# Nanobody variants against a Methylococcales antibiotic biosynthesis monooxygenase

A glutamate projects from a helix of the target, an antibiotic biosynthesis monooxygenase from Methylococcales, placing a negative charge among leucines, alanines and small polar residues. The binder is a nanobody (VHH) modelled against this mostly helical site.

Target sequence: MIELHLVLRVPANKTRTMVDALQVLAKSARSVPGCIAVEVYKTVGVPRYICYDEIWESETMLRKMIASSHFSQLASLMELSSEPPDCEFRFISQTCGLDFAERVRGCATD

Starting nanobody: ELQLVESGGGLVQAGGSLTVSCAASGDISGISRMGWSRQAPGKERELVAEIYSLGITKYADTVKGRFTISRDNAKNTLYLQMNSLKPEDTAMYYCAAKYFSASGRKYDHWGQGTQVTVSG

The predicted pose of the binder on its target:
């Protein structure tokens, strides 16, 4: 499972335009085979950043997305960022829920 | 390889309107940004308008409200609609495109230009 994590910043008067554009791309991506989830959100605090996450089931499907016009559109939006955007591809071997924390707390106390 | 060919330039009277076009061909799949720049004789090239994905645009203050950039993705053609033209708008108009680059923001492909002359 691979997560594309994108962080960018735009002037306050451009935030709604950027969020709306990213939501259009998110809706399109959610319908593509291999896309598990897409989220658009803003950080709390100062400075405020716009974040865009896509989760893909396999590297094969991610590579197809990167070669596609979808990624070209996303790259175009990245160039609107007033600071250099952060873009990470996070290769995730496993995820655990709250029961992981419960096990740690049960073992750590003797 | 990417090729950009401008057309539609010409002579127009002050207050008139003109549309210039830029046909893009070749390796267009990687283009992240397109725009129009202009250069008058003896002056530096000036960025006029840019278009990003999903129709997001930027304009120079000198043309804002008078010029409209647009793109027809089906025809791979970029347009600049110029209204309320002034003699100061006289210049060679260049189409520009940029492939995505993590480190660079400069346009890296340019057309040969189309001349717009505003008399009047």
């Amino acid at each position: 499972m691979i997560e594309l994590h994108l962080v960018l910043r735009v002037p306050a008067n451009k935030t709604r335009t950027m969020v709306d554009a990213l939501q259009v791309l998110a809706k399109s991506a959610r319908s593509v085979p291999g896309c598990i989830a897409v989220e658009v959100y803003k950080t709390v605090g100062v400075p405020r950043y716009i974040c865009y996450d896509e989760i893909w089931e396999s590297e094969t499907m991610l590579r197809k997305m990167i070669a596609s016009s979808h990624f070209s559109q996303l790259a175009s939006l990245m160039e609107l960022s007033s600071e250099p955007p952060d873009c990470e591809f996070r290769f995730i071997s496993q995820t655990c829920g709250l029961d992981f924390a419960e096990r740690v707390r049960g073992c750590a106390t003797d | 390889e990417l090729q950009l060919v401008e057309s539609g330039g010409g002579l127009v009277q002050a207050g008139g309107s003109l549309t210039v076009s830029c046909a893009a061909s070749g390796d267009i799949s990687g283009i992240s940004r397109m725009g129009w720049s202009r250069q008058a004789p003896g002056k530096e090239r000036e960025l006029v308008a840019e278009i990003y994905s999903l129709g997001i645009t930027k304009y120079a203050d000198t043309v804002k409200g008078r010029f409209t950039i647009s793109r027809d993705n089906a025809k791979n053609t970029l347009y600049l609609q110029m209204n309320s033209l002034k003699p100061e708008d006289t210049a060679m108009y260049y189409c520009a495109a940029k492939y995505f680059s993590a480190s660079g923001r400069k346009y890296d492909h340019w057309g040969q230009g189309t001349q717009v002359t505003v008399s009047g």

That glutamate is target Glu79, and all three of the nanobody's binding loops, CDR1, CDR2 and CDR3, reach it. Residues are numbered sequentially along each chain, not by an antibody scheme. Each step changes the template, meaning the best design so far, and is compared with it. All structures and binding effects are computed predictions, so experiments could tell a different story.

## Step 1: S53E

Ser53 in CDR2 rests against target Gln73 and hydrogen-bonds to its backbone, while its own backbone bonds to target Ser76. With glutamate here, the nanobody is predicted to bind more weakly.

Glu53 still meets both residues but loses the bond to Gln73, and binder Ser29 and Leu54 let go of target Ser72 and Val24, respectively. The longer side chain probably nudges the loops out of place.

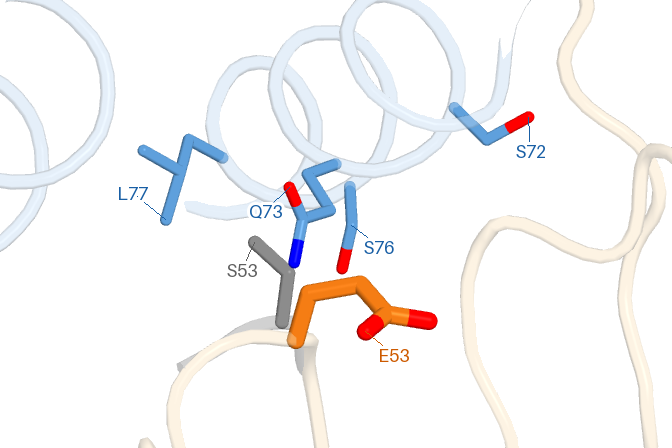
S53E beside target Ser72, Gln73, Ser76 and Leu77, with the old side chain gray, the new one orange and target residues blue. Dashes in these pictures mark polar contacts in a single prediction; only those that persist from model to model count as bonds in the text.

## Step 2: Y52N+K98R

Tyr52 in CDR2 lies against target Glu79 and Leu80, while Lys98 in CDR3 leans on Glu79 and forms a salt bridge with it. The calculation strongly disfavors this pair of changes.

No reliable binding pose emerges. Arginine keeps the positive charge, so the missing aromatic ring is the likelier cause, although the two effects are not separated.

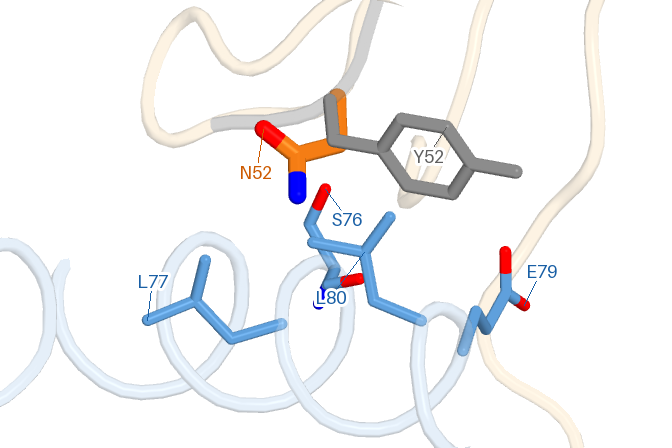
Y52N laid onto the template's pose, with target Ser76, Leu77, Glu79 and Leu80.

## Step 3: Y52D

Aspartate replaces binder Tyr52, the ring covering target Glu79 and Leu80. The modelled interaction gets much weaker.

The model cannot place this variant with confidence. Aspartate offers little surface to the leucine and would bring a negative charge near the glutamate, so lost packing and repulsion may both contribute.

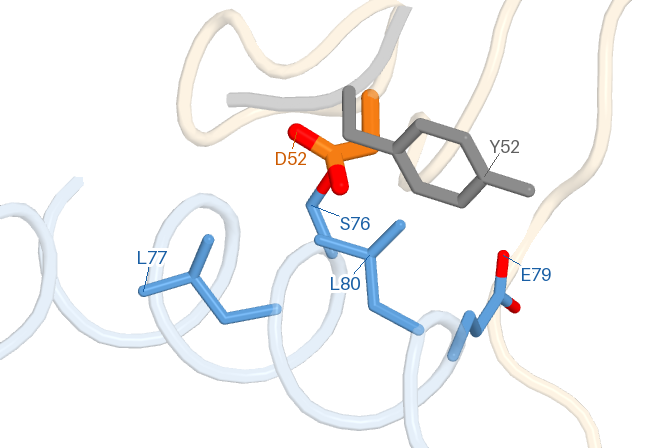
Y52D overlaid on the template's pose, near target Ser76, Leu77, Glu79 and Leu80.

## Step 4: S32T+Y52N

Ser32 in CDR1 touches target Ser76, bonds to it through the backbone and also hydrogen-bonds to target Glu79. It becomes threonine, while binder Tyr52, over Glu79 and Leu80, becomes asparagine. By the model, this variant is far less likely to bind.

Its placement is uncertain. Threonine adds only a methyl group, so suspicion falls mainly on Y52N, shared with step 2.

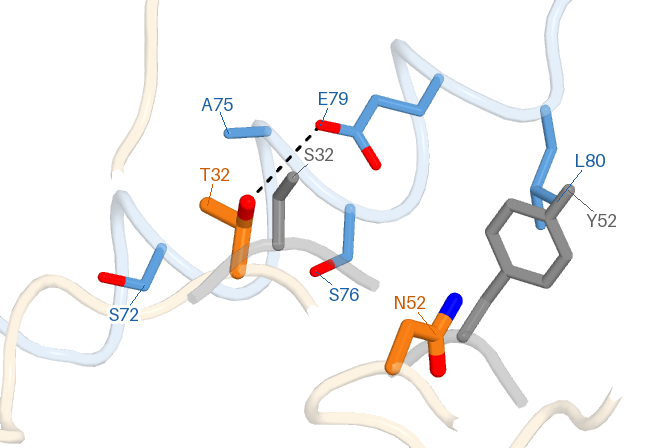
S32T+Y52N with target Ser72, Ala75, Ser76, Glu79 and Leu80.

## Step 5: S32I+Y52D

Isoleucine replaces binder Ser32, a partner of target Ser76 and Glu79, and aspartate replaces Tyr52 beside target Leu80. The combination is predicted to be severely damaging.

There is no dependable pose to inspect. Y52D does similar harm alone, so this step says little about isoleucine except that it offers no rescue.

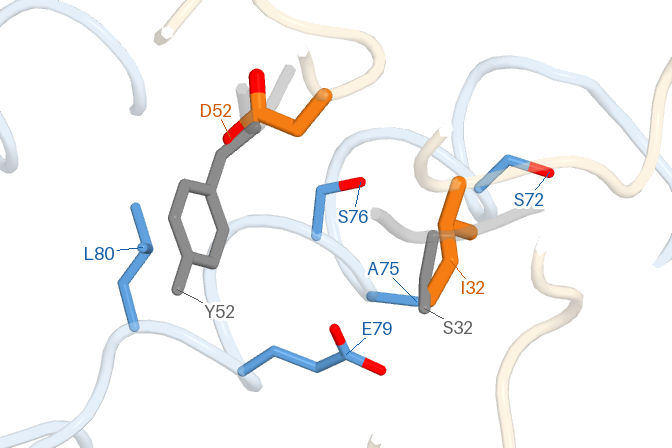
S32I+Y52D with target Ser72, Ala75, Ser76, Glu79 and Leu80.

## Step 6: R33S

Arg33 in CDR1 forms a salt bridge with target Glu79. Shortened to serine, it gives a nanobody predicted to bind more tightly, and R33S enters the template.

Ser33 hydrogen-bonds to Glu79, and Phe100 in CDR3 gains contact with target Phe71. Binder Lys98 already pairs with the glutamate, so a bulky arginine here may cost more in crowding than its charge returns.

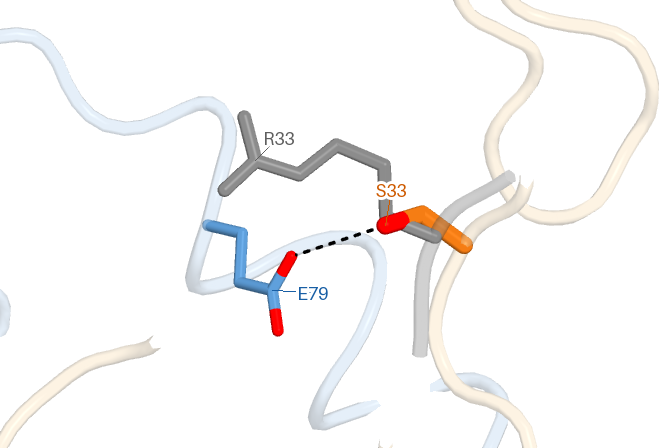
R33S next to target Glu79.

## Step 7: S33R+I56R

Binder Ser33, hydrogen-bonded to target Glu79, returns to arginine. Ile56 in CDR2, which sits against target Thr17 and Leu80, also becomes arginine. Predicted binding is much weaker.

The variant has no trustworthy pose. It differs from the starting design only by I56R, which points to that change. A long, charged side chain probably fits poorly against the leucine, with target Lys14 nearby.

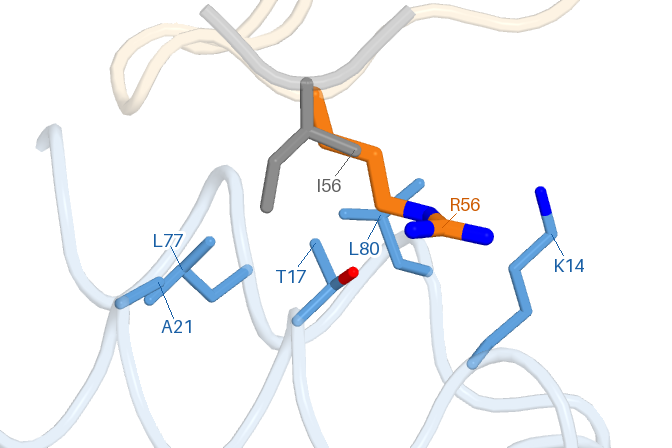
I56R laid onto the template's pose, with target Lys14, Thr17, Ala21, Leu77 and Leu80.

## Step 8: S53Y

Tyrosine takes the place of binder Ser53, which hydrogen-bonds with target Gln73 and Ser76. This change is heavily disfavored by the calculation.

The model settles on no clear arrangement. Together with the glutamate result, this suggests that position 53 lies too close to the helix to house a large side chain comfortably.

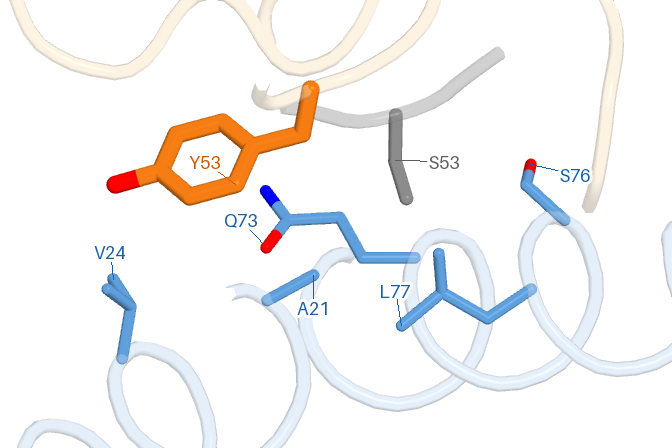
S53Y among target Ala21, Val24, Gln73, Ser76 and Leu77.

## Step 9: Y107L

Tyr107 in CDR3 has no lasting contact with the target. With leucine in its place, the modelled interaction becomes far weaker.

The pose is no longer well defined, and the contacts do not explain why. The tyrosine may support the shape of CDR3 from within the nanobody.

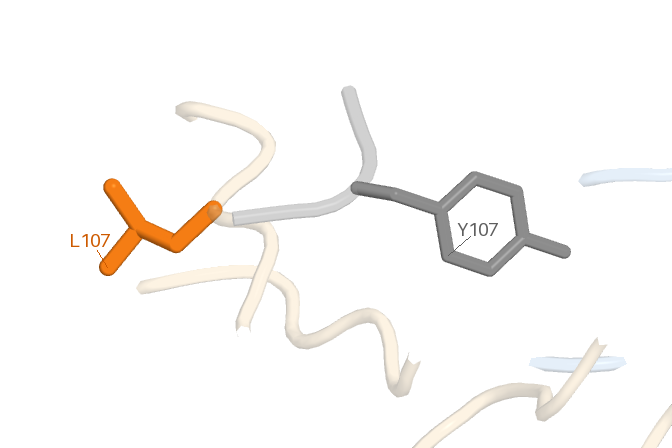
Y107L overlaid on the template's pose, with no target residue close enough to draw.

## Step 10: K98I

Binder Lys98 lies along target Glu79 and pairs with its charge. Swapping it for isoleucine is predicted to be highly damaging.

No convincing complex results. Isoleucine is shorter, branched and unable to form a salt bridge, and with Arg33 already gone, the glutamate may be left without a positive partner.

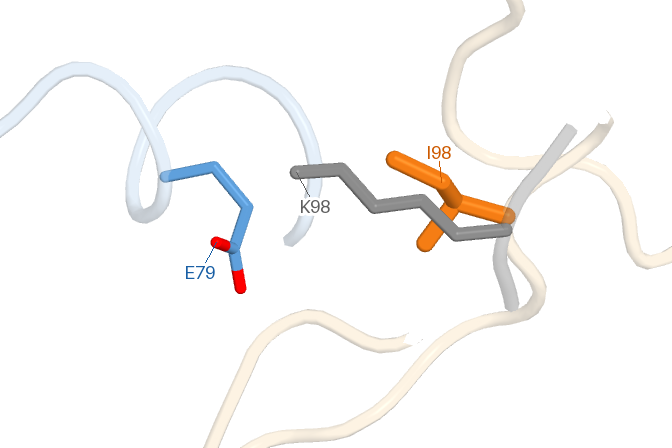
K98I next to target Glu79.

## Step 11: Y52S

Serine keeps a hydroxyl at binder position 52 but removes the ring that meets target Glu79 and Leu80. The model rates binding as much less likely.

It also leaves the pose unresolved. Serine is uncharged, so repulsion is not needed for harm here, and lost packing is the simpler explanation.

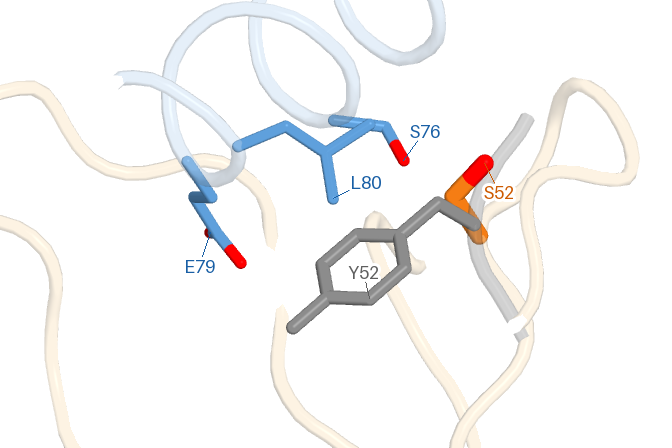
Y52S laid onto the template's pose, with target Ser76, Glu79 and Leu80.

## Step 12: Y52N+K98N

Asparagine replaces both binder Tyr52, which covers target Glu79 and Leu80, and binder Lys98, the glutamate's salt-bridge partner. The variant is predicted to bind far more weakly.

It cannot be positioned reliably. Other substitutions show that each position is sensitive alone, and short neutral amides probably replace neither the ring nor the charge.

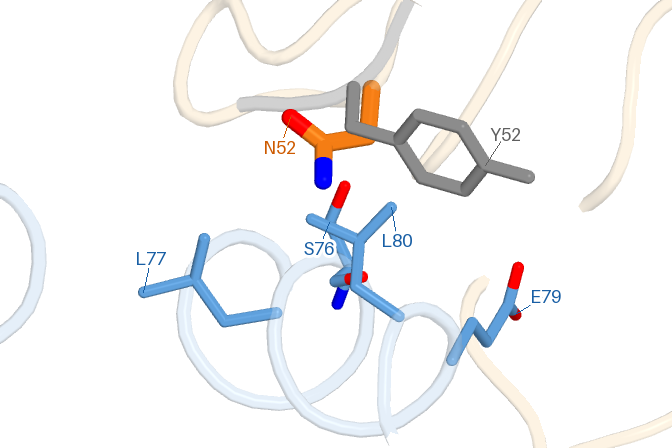
Y52N superimposed on the template's pose, beside target Ser76, Leu77, Glu79 and Leu80.

## Step 13: Y52A

Alanine trims binder Tyr52 to a methyl group facing target Glu79 and Leu80. The modelled interaction weakens sharply.

Again no pose is credible. A small nonpolar residue does no better than small polar ones, which suggests that the site needs the ring's reach and breadth.

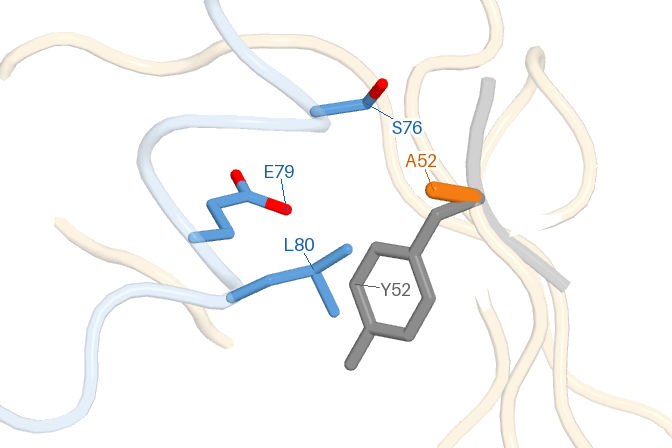
Y52A with target Ser76, Glu79 and Leu80.

## Step 14: S32I+K58N

Binder Ser32, which hydrogen-bonds to target Ser76 and Glu79, becomes isoleucine. Lys58 in CDR2, resting on target Leu80, becomes asparagine. The calculation favors the pair, and both changes join R33S in the template.

Ile32 keeps the backbone bond to Ser76 and spreads across target Ser72, Ala75, Ser76 and Glu79, while Asn58 only grazes target Lys14 and Leu80. Broader packing along the helix plausibly outweighs the lost hydrogen bond, but neither change is tested alone.

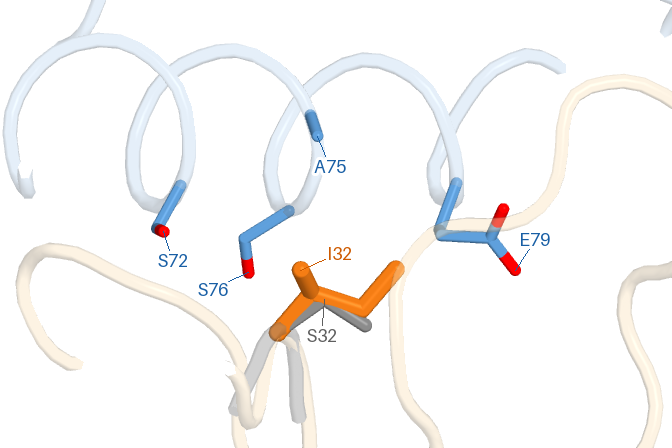
S32I against target Ser72, Ala75, Ser76 and Glu79.

## Step 15: S33V

In the current template, binder Ser33 no longer makes steady contact with the target. Valine here is predicted to be advantageous, and it is carried forward.

Val33 presses against target Glu79. Binder Thr57 gains a backbone hydrogen bond to target Lys14, and Arg105 in CDR3 bonds to the backbone of target Glu79 and Ser81. Valine may fill a small gap without arginine's bulk, helping the other loops settle.

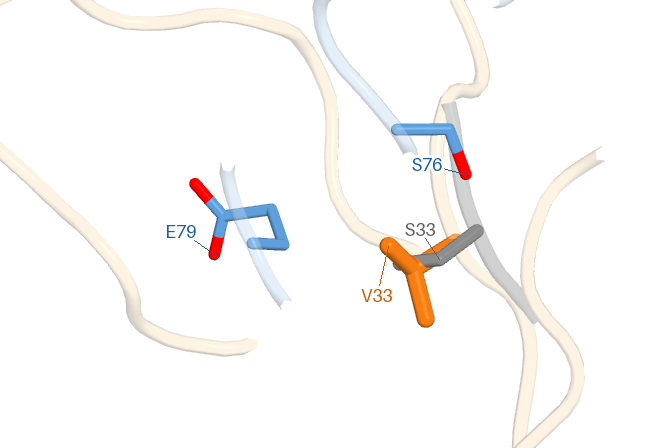
S33V near target Ser76 and Glu79.

## Step 16: I32L

Binder Ile32 spans target Ser72, Ala75, Ser76 and Glu79. With its isomer leucine, the nanobody is less likely to bind, by the model.

Leu32 retains Ala75 and Ser76, including the backbone bond, but loses the other two contacts. Since size is unchanged, isoleucine's branch near the backbone seems to match this helix better.

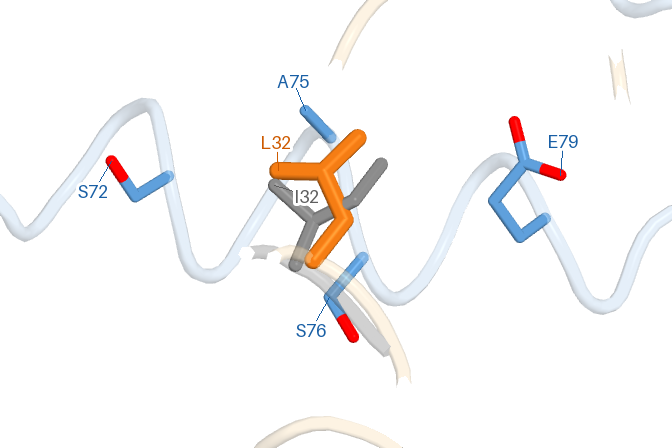
I32L against target Ser72, Ala75, Ser76 and Glu79.

## Step 17: L54V

Leu54 in CDR2 reaches a hydrophobic patch formed by target Ala21, Val24 and Leu25. Shortening it to valine makes the modelled interaction much weaker.

Val54 instead meets target Gln73 and Leu77 and makes a backbone bond to Ser76. Binder Ser53 finds new hydrogen bonds, but both it and Ile32 lose their backbone bonds to Ser76. Valine appears too short for the patch, so the loop probably shifts toward the other helix.

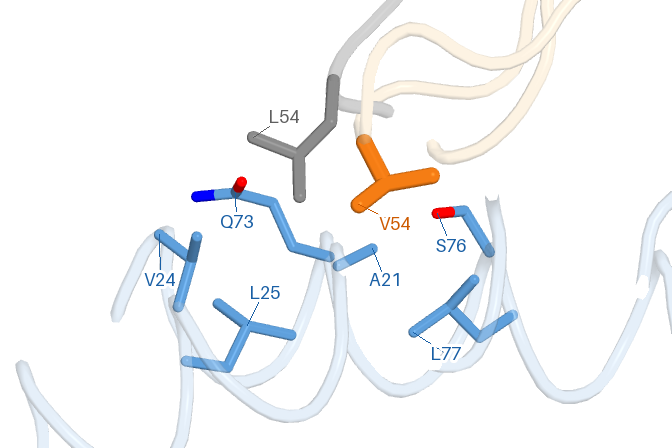
L54V among target Ala21, Val24, Leu25, Gln73, Ser76 and Leu77.

## Step 18: S53M+R105K

Methionine replaces binder Ser53, the partner of target Gln73 and Ser76. Lysine replaces binder Arg105, which forms a salt bridge with target Glu79 and bonds to the backbone of Glu79 and Ser81. This variant is predicted to bind more weakly.

Met53 touches target Ser72, Gln73 and Ser76 but lacks the hydrogen bond to Gln73, and binder Leu54 trades target Val24 for Leu77. Lys105 only brushes Glu79, perhaps because it lacks arginine's spread of hydrogen-bond donors. Either change could be responsible.

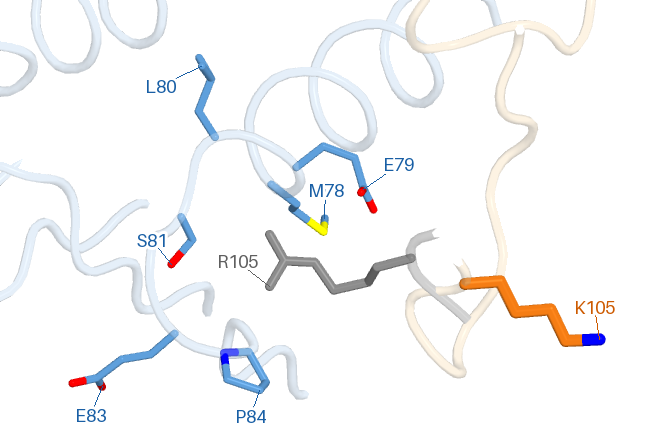
R105K with target Met78, Glu79, Leu80, Ser81, Glu83 and Pro84.

## Step 19: Y52I+I56K

Binder Tyr52 and Ile56 share target Leu80 and also touch target Glu79 and Thr17, respectively. Changing them to isoleucine and lysine is strongly disfavored by the calculation.

The model finds no secure pose. Removing the ring and putting a charge at position 56 both echo earlier losses, though their shares cannot be separated here.

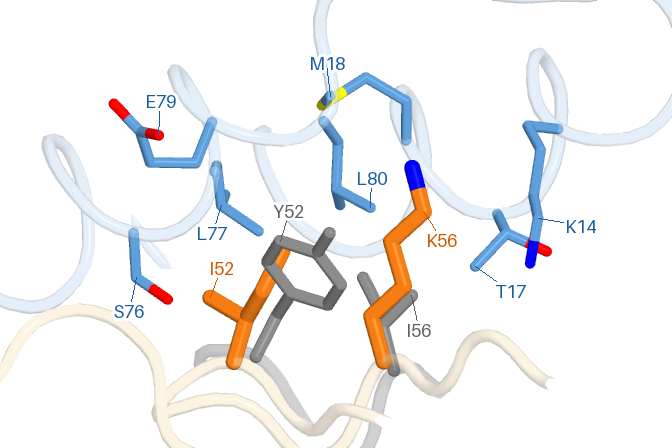
Y52I+I56K laid onto the template's pose, with target Lys14, Thr17, Met18, Ser76, Leu77, Glu79 and Leu80.

## The best design and what the target wants

The best design is the template from step 15, which carries S32I+R33V+K58N relative to the start. It is predicted to bind far more tightly than the starting nanobody, and its interface is modelled with confidence.

Final nanobody: ELQLVESGGGLVQAGGSLTVSCAASGDISGIIVMGWSRQAPGKERELVAEIYSLGITNYADTVKGRFTISRDNAKNTLYLQMNSLKPEDTAMYYCAAKYFSASGRKYDHWGQGTQVTVSG

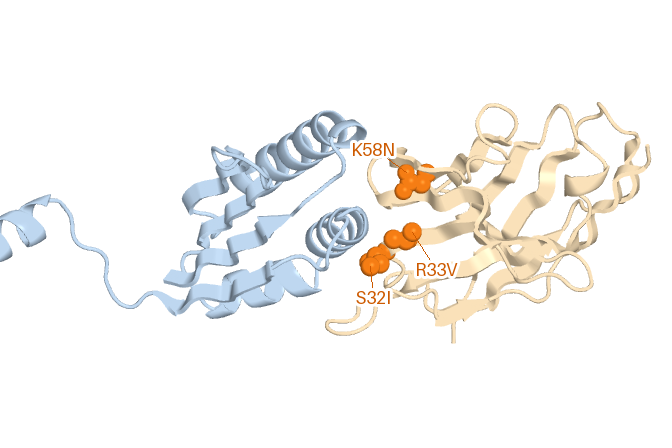
The whole final complex, with the target pale blue, the binder pale orange and side chains that differ from the start as orange spheres.

The predictions favor a binder that surrounds target Glu79 with close packing and well-placed charge. Binder Tyr52 supplies a broad ring, Ile32 and Val33 supply compact branched side chains, and Lys98 and Arg105 supply salt bridges from CDR3. Around that center, they favor a small hydrogen-bonding serine at binder position 53, leucine at 54 to reach target Ala21, Val24 and Leu25, and a nonpolar isoleucine at 56 against target Thr17 and Leu80. Binder Phe100 adds contact with target Phe71 and Ala75, although no step varies it.

On the binder, the calculations argue against small residues at 52, large ones at 53, a shorter side chain at 54, leucine at 32, arginine at 33 or 56, and loss of the positive charge at 98. They also favor keeping Tyr107, even though it has no steady contact with the target.